Scientist: A histidine sits amid the greasy side chains of one helix on our target, the diiron-binding domain of a rubrerythrin from a candidate-phylum bacterium.

The target sequence is MENKELLKNIKQAVKMENEAALFYKHVALLSKDIRAGEMLMQFSQDEEKHRRILEYVVESYKHNHEKFDFPDIGPPPESGTLETSPLYAKKLSELTGESKPVLLTLREFIKKENIAIALYSKLSESSHDVNIRKFFGSLVKWEQRHLDLLERQATAFAVNR

The starting 68-residue minibinder is DDDDDDDDDEEIERFARALAARIRERYPDVPPEEAYEEAAELVREIYASGSDSARLHALIMDRFLGAQ

Folding the sequences together gives this model.
């Protein structure tokens, strides 16, 4: 992938991460469900961190004579160890009608996470540079964690209809 | 004066008040003025992101604040 095309995709990713952070925070603050709100606020903070890292990559290209600097992001926490366990999700699904707006919004977030995963997977797999592959591969793992948690919540609602 | 900002400001203000109330429910130590300012900034940033973001915002508000 040419650097001009890569820069375009990274700028798209910055915008995408910023939008995700804003909407996760917005829904977290609207939700009266404490545990869904905490999960979505954490997702917002993760996406904000990703946005800042991607902006750094864009700025490095501008200031390094068209050479990108891809920092080490590190792995996400394990998704199976969080308070989003099936028992916790079941309690969430038994809450008042307020939980239903959260469920409907989860589908929009799942769509956004799949789009992010597709973009980052493409950027990782299309490069022979090990640093580029590792950088976007780490972002795939972070977004996969969000997707896994969102899908577990959505499945819990569907089972308890 | 009557410029285009007045219409957006009224809509932002309505949504910001609703969101600020939720912020205060969750964070009761936050002063009301700070809750409103944070809410208004968030709504403004969503609107500045473009028409797709405005559509998603309307969907979210419909689901949470008035919808059947």
């Amino acid at each position: 992938m040419e650097n001009k095309e890569l820069l375009k995709n990274i700028k798209q990713a910055v915008k995408m991460e910023n939008e995700a952070a804003l909407f996760y925070k917005h829904v977290a603050l609207l939700s009266k469900d404490i545990r869904a709100g905490e999960m979505l606020m954490q997702f917002s903070q993760d996406e904000e961190k990703h946005r800042r890292i991607l902006e750094y990559v864009v700025e490095s290209y501008k200031h390094n004579h068209e050479k990108f600097d891809f920092p080490d992001i590190g792995p996400p926490p394990e998704s199976g160890t969080l308070e989003t366990s099936p028992l916790y999700a079941k309690k969430l699904s038994e809450l008042t009608g307020e939980s239903k707006p959260v469920l409907l919004t989860l589908r929009e977030f799942i769509k956004k996470e799949n789009i992010a995963i597709a973009l980052y997977s493409k950027l990782s797999e299309s490069s022979h540079d090990v640093n580029i592959r590792k950088f976007f591969g780490s972002l795939v793992k972070w977004e996969q964690r969000h997707l896994d948690l969102l899908e577990r919540q959505a499945t819990a609602f569907a089972v308890n209809r | 004066d009557d410029d285009d900002d007045d219409d957006d400001d009224e809509e932002i203000e309505r949504f910001a008040r609703a969101l600020a109330a939720r912020i205060r429910e969750r964070y009761p130590d936050v002063p009301p003025e700070e809750a409103y300012e944070e809410a208004a900034e968030l709504v403004r940033e969503i609107y500045a992101s473009g028409s797709d973001s405005a559509r998603l915002h309307a969907l979210i508000m419909d689901r949470f604040l008035g919808a059947q």

How do they meet?

Colleague: Every structure and outcome here is inferred by computation, and none is observed. The binder's three helices surround the target's His26 and nearby Leu22, Phe23, Val27, Leu29 and Leu30. Its third helix also reaches the target's Pro101 to Glu108 stretch.

Scientist: What comes of mutating the binder's His57 to Ala, in helix 3?

Colleague: It is predicted to bind more weakly. His57 rests against the target's His26, and with Ala the complex cannot be placed reliably. Lost packing may matter in this background, and the starting design remains the current lead.

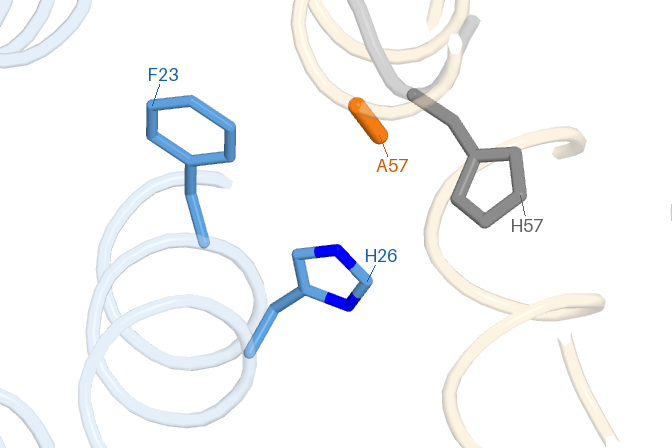
His57 to Ala beside the target's Phe23 and His26, with the old side chain gray, the new one orange and target residues blue. Here and below, any dashes link polar atoms that lie close in one sampled model; only those that persist from model to model count as bonds in the text.

Scientist: And Arg63 to His, farther along that helix?

Colleague: The calculation disfavors it. Arg63 lies against the target's Pro101 and Leu104 and hydrogen-bonds to the Leu104 backbone. The variant has no trustworthy pose, but the shorter His plausibly lacks that reach. Arg stays.

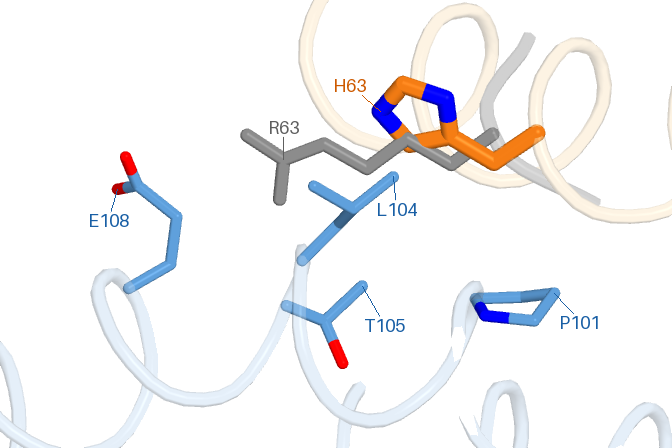
Arg63 to His with the target's Pro101, Leu104, Thr105 and Glu108.

Scientist: How about Ser49 to Leu in helix 2, with Leu59 to Arg in helix 3?

Colleague: The pair is predicted to bind more tightly and becomes the current lead. Ser49 only grazes the target, whereas Leu packs against its Glu19 and Leu22. Leu59 hardly meets the target's Glu108, whereas Arg forms a salt bridge to it, as the binder's Arg63 now does too. Added nonpolar surface and complementary charge could both help, so neither mutation gets sole credit.

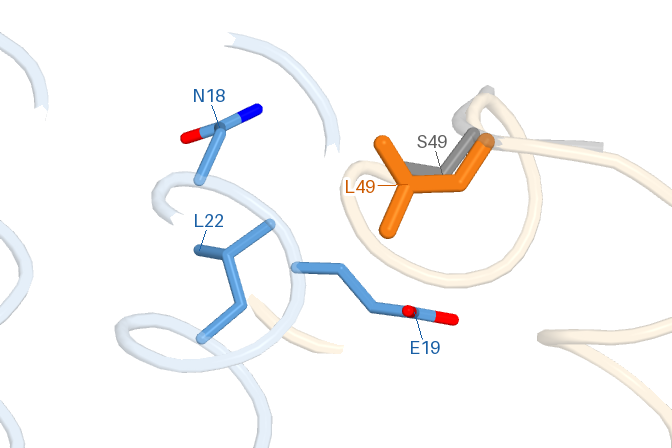
Ser49 to Leu near the target's Asn18, Glu19 and Leu22.

Scientist: What does Val43 to Leu do in helix 2?

Colleague: It is inferior by the score, so Val stays. Neither side chain keeps steady contact with the target here, and the contacts leave the decline unexplained.

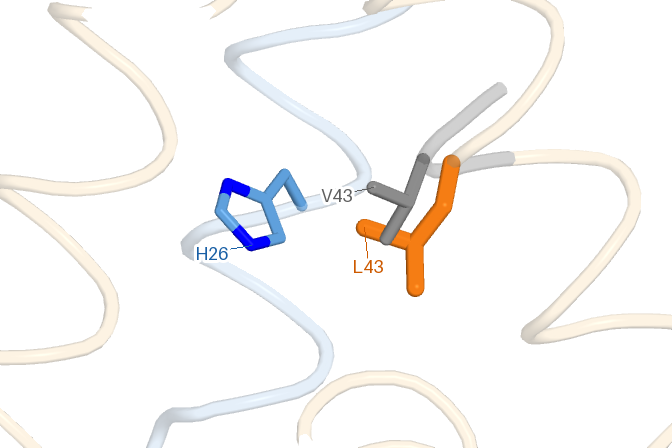
Val43 to Leu with the target's His26.

Scientist: What about Ile60 to Asn, in helix 3?

Colleague: This is favored by the calculation and becomes the current lead. Ile packs against the target's Phe23, Val27 and Thr105, while Asn leans on His26. The binder's Leu65 gains contact with the target's Leu30, and its Leu56 leaves Glu108. Giving up hydrophobic packing is not an obvious gain, so perhaps the helix settles differently.

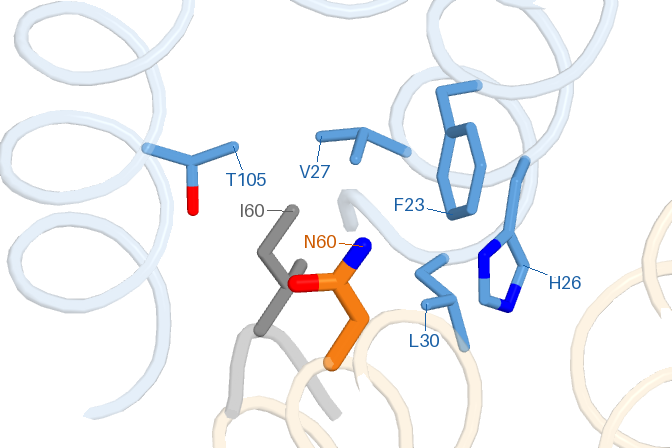
Ile60 to Asn among the target's Phe23, His26, Val27, Leu30 and Thr105.

Scientist: Suppose Val43 to Leu comes with Ser53 to Ala, in helix 3?

Colleague: That is predicted to bind far more weakly and is dropped. Leu43 only brushes the target's His26, and Ala53 slackens Ser's contact with Phe23. The binder's Ile46, Arg59 and Asn60 also lose their contacts with Leu22, Glu108 and His26, respectively. The loosening is widespread, and this round cannot divide the blame.

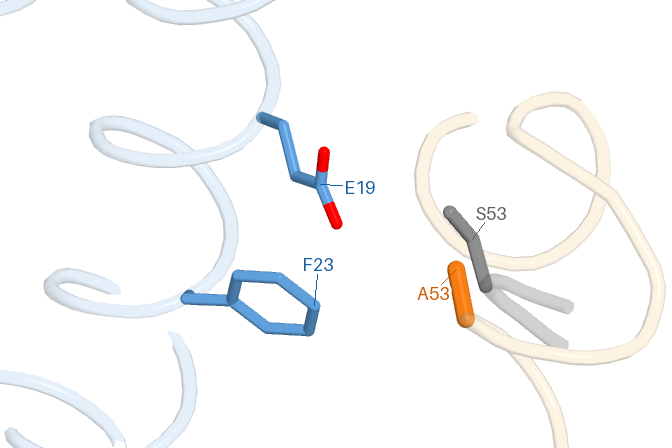
Ser53 to Ala by the target's Glu19 and Phe23.

Scientist: How do Leu42 to Tyr in helix 2 and Met61 to Gln in helix 3 fare?

Colleague: They are strongly disfavored by the calculation, and neither is kept. Leu42 sits on the target's Leu22, Lys25 and His26, and Met61 on His26 and Leu30. The variant's placement is uncertain. Tyr may be too bulky or Gln too polar for these nonpolar contacts.

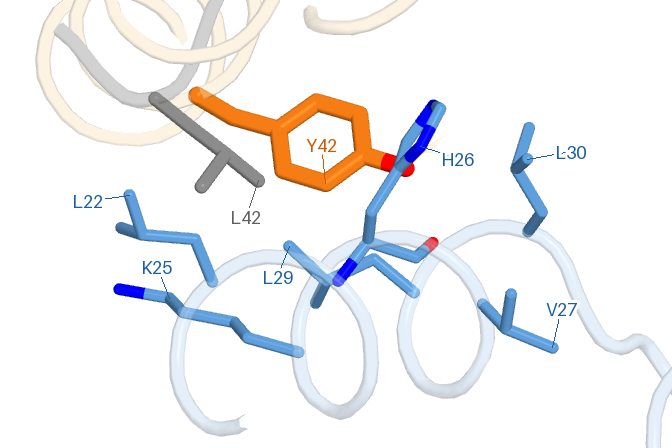
Leu42 to Tyr, laid onto the earlier design's pose, with the target's Leu22, Lys25, His26, Val27, Leu29 and Leu30.

Scientist: And Leu56 to Phe, in helix 3?

Colleague: By the score it is far inferior. Leu touches the target's Phe23, and Phe adds Glu108 and Phe109. The binder's His57 and Asn60 even gain hydrogen bonds, though its Leu65 loses Leu30. The rigid ring may shift the helix unfavorably despite the added contacts, so Leu stays.

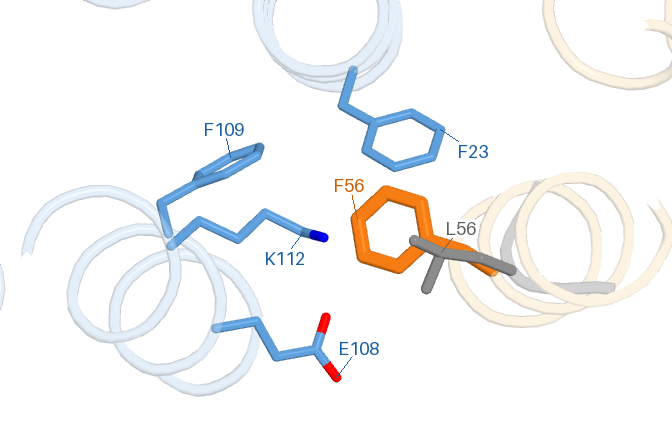
Leu56 to Phe with the target's Phe23, Glu108, Phe109 and Lys112.

Scientist: What about Leu56 to Met?

Colleague: Predicted binding is essentially unchanged. Flexible Met covers the target's Phe23 as Leu does, apparently doing the same job. The current lead stands.

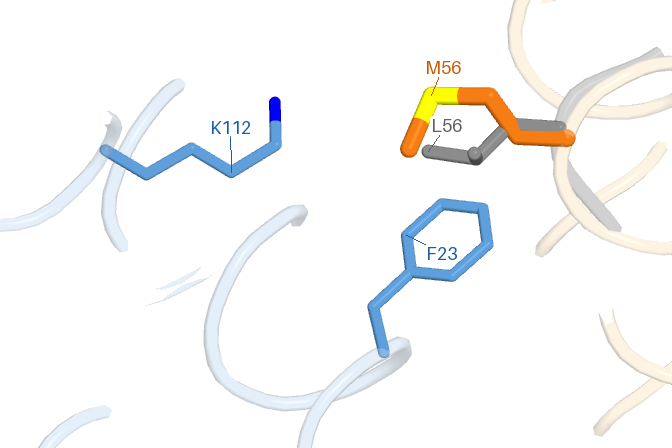
Leu56 to Met near the target's Phe23 and Lys112.

Scientist: What follows from Leu19 to Phe in helix 1, plus Phe64 to Leu in helix 3?

Colleague: Much weaker binding is predicted, and both are discarded. Leu19 lies on the target's Leu29 and Leu30, while Phe64 nestles among Val27, Leu30, Ser31, Pro101 and Val102. No dependable pose emerges for the variant. Leu might underfill that hollow, or Phe19 might crowd its neighbors.

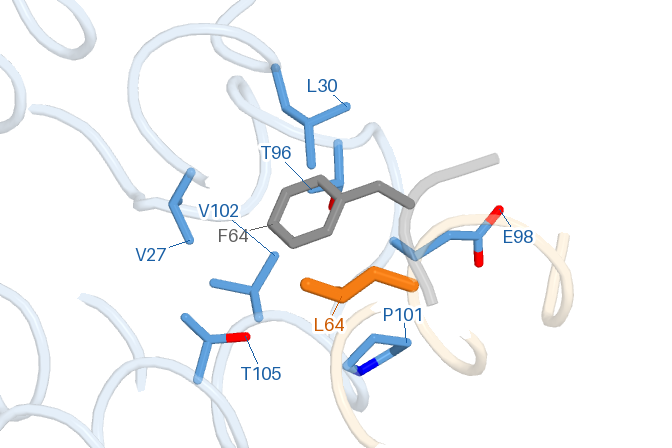
Phe64 to Leu amid the target's Val27, Leu30, Thr96, Glu98, Pro101, Val102 and Thr105.

Scientist: And Glu11 to Ala, in helix 1?

Colleague: The calculation disfavors it heavily, so Glu stays. Neither residue holds a target contact, yet the binder's Asn60 loses His26 and its Phe64 loses Val102. The effect seems indirect, and its size is unexplained.

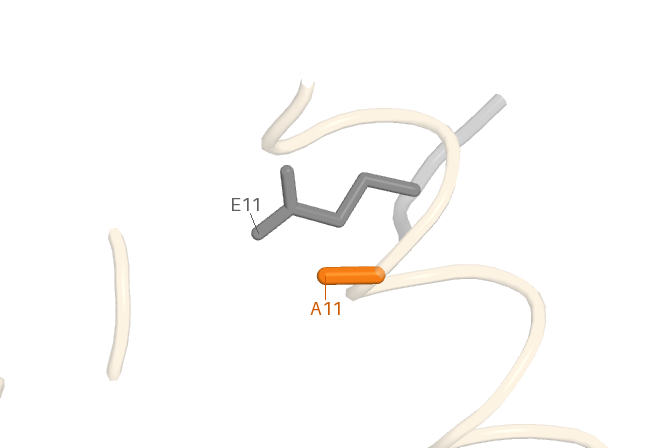
Glu11 to Ala, with no target residue close enough to draw.

Scientist: What if Asp9 to Glu in helix 1 and Asp29 to Gly in a loop accompany Val43 to Leu and His57 to Ala?

Colleague: The combination is superior by the score and becomes the current lead. Binder positions 9 and 29 make no steady target contact before or after. Leu43 now packs on the target's His26, where Val made no lasting contact, while Ala57 only skims that ring and Asn60 stops packing on it. Leu43 and Ala57 were each disfavored alone in earlier backgrounds. Perhaps shrinking one makes room for the other, though the other mutations may contribute.

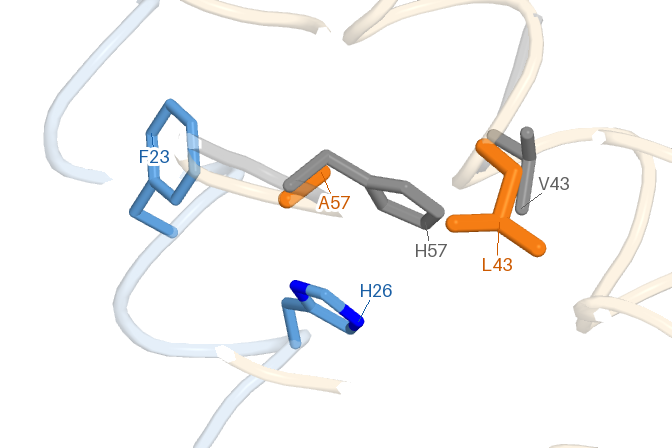
His57 to Ala and Val43 to Leu beside the target's Phe23 and His26.

Scientist: How do Ser53 to Ala and Leu56 to Met do together?

Colleague: They come out about level by the score and are not adopted. Both positions still meet the target's Phe23. The binder's Leu19 picks up His26 and its Phe64 picks up Glu98, without evident benefit.

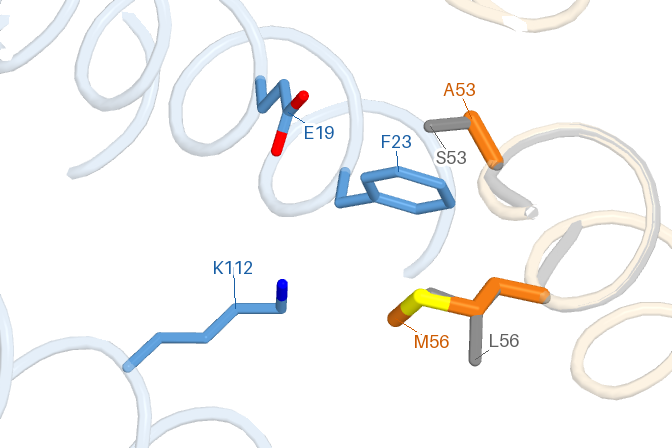
Leu56 to Met and Ser53 to Ala with the target's Glu19, Phe23 and Lys112.

Scientist: Take Glu45 to Gln in helix 2, with Ser53 to Ala, Leu56 to Arg and Asn60 to Leu.

Colleague: The calculation has no real preference, so the current lead holds. Gln45 keeps the target's Leu22, and Ala53 and Arg56 keep Phe23. Arg56 adds a salt bridge to Glu19 but approaches the like-charged Lys112. Leu60 packs on Phe23, His26 and Val27, which Asn only grazes. The binder's Arg63 gains a hydrogen bond to Thr105, while its Leu43 loses His26. Gains and losses may cancel.

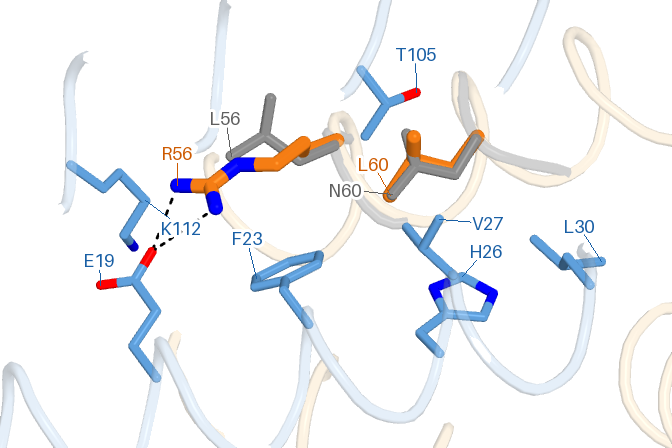
Asn60 to Leu and Leu56 to Arg with the target's Glu19, Phe23, His26, Val27, Leu30, Thr105 and Lys112.

Scientist: What about Glu45 to Asp, Ile46 to Met, Leu49 to Ala and Phe64 to His?

Colleague: This set is predicted to bind much more weakly and is rejected. Asp45 and Met46 preserve their predecessors' contacts, but Ala49 gives up packing on the target's Glu19 and Leu22. His64 merely brushes Leu30, abandoning the hollow Phe fills. The binder's Arg63 also loses Leu104 and Glu108, and its Ser53 loses Phe23. Reduced hydrophobic burial is a likely cause, though no single mutation is isolated.

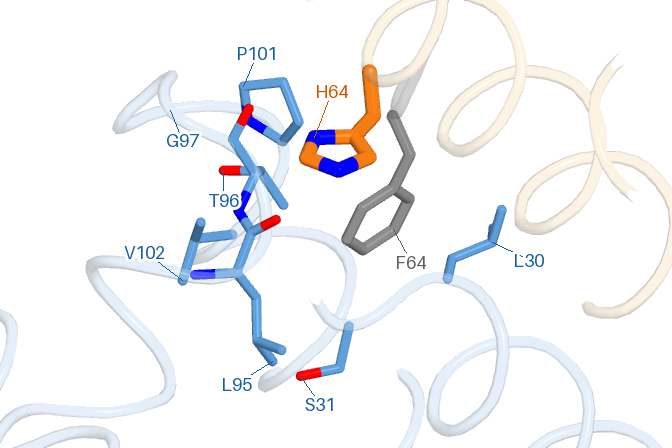
Phe64 to His with the target's Leu30, Ser31, Leu95, Thr96, Gly97, Pro101 and Val102.

Scientist: And Ser53 to Ala alone?

Colleague: It is predicted to bind about as tightly, and Ser stays. Either small side chain fits against the target's Phe23, and the binder's Leu19 gains His26. The hydroxyl seems dispensable in this background.

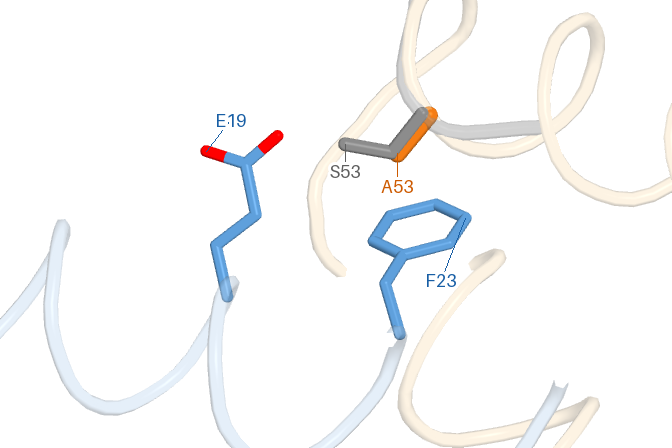
Ser53 to Ala near the target's Glu19 and Phe23.

Scientist: Which design comes out best overall?

Colleague: The one carrying Asp9 to Glu, Asp29 to Gly, Val43 to Leu, Ser49 to Leu, His57 to Ala, Leu59 to Arg and Ile60 to Asn. It is far superior to the start by the score, with a confidently modelled interface.

Its sequence is DDDDDDDDEEEIERFARALAARIRERYPGVPPEEAYEEAAELLREIYALGSDSARLAARNMDRFLGAQ

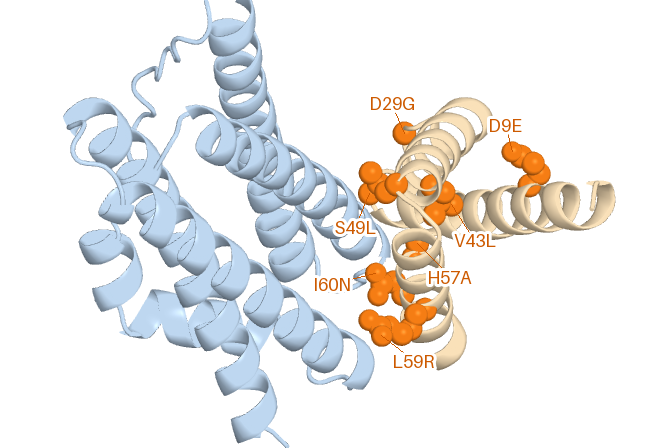
The final complex, with the target pale blue, the binder pale orange and side chains that differ from the start as orange spheres.

Scientist: So what does this target want from a binder?

Colleague: The predictions favor nonpolar cover over the target's Leu22, Phe23 and His26, supplied by the binder's Leu42, Leu43, Ile46, Leu49 and Leu56, with Leu43 accompanied by a small residue at 57. The binder's Leu19, Ile23, Met61 and Leu65 cover the target's Leu29 and Leu30 patch, and aromatic Phe64 fills the hollow between Val27 and Pro101.

At the rim, the favored design pairs its Arg59 and Arg63 with the target's Glu108 and its Glu38 with Lys25, while its Arg22 and Arg26 hydrogen-bond to target backbone. Binder position 53 accepts Ser or Ala, 56 accepts Leu or Met, and 60 need not be hydrophobic.

The predictions argue against Phe at 56, His at 63 and Ala at 11. They also disfavor the combinations that replace Phe64 or put Tyr at 42 and Gln at 61. Around the target's His26, they favor choosing side chains together, since a mutation disfavored alone can belong to a favored set.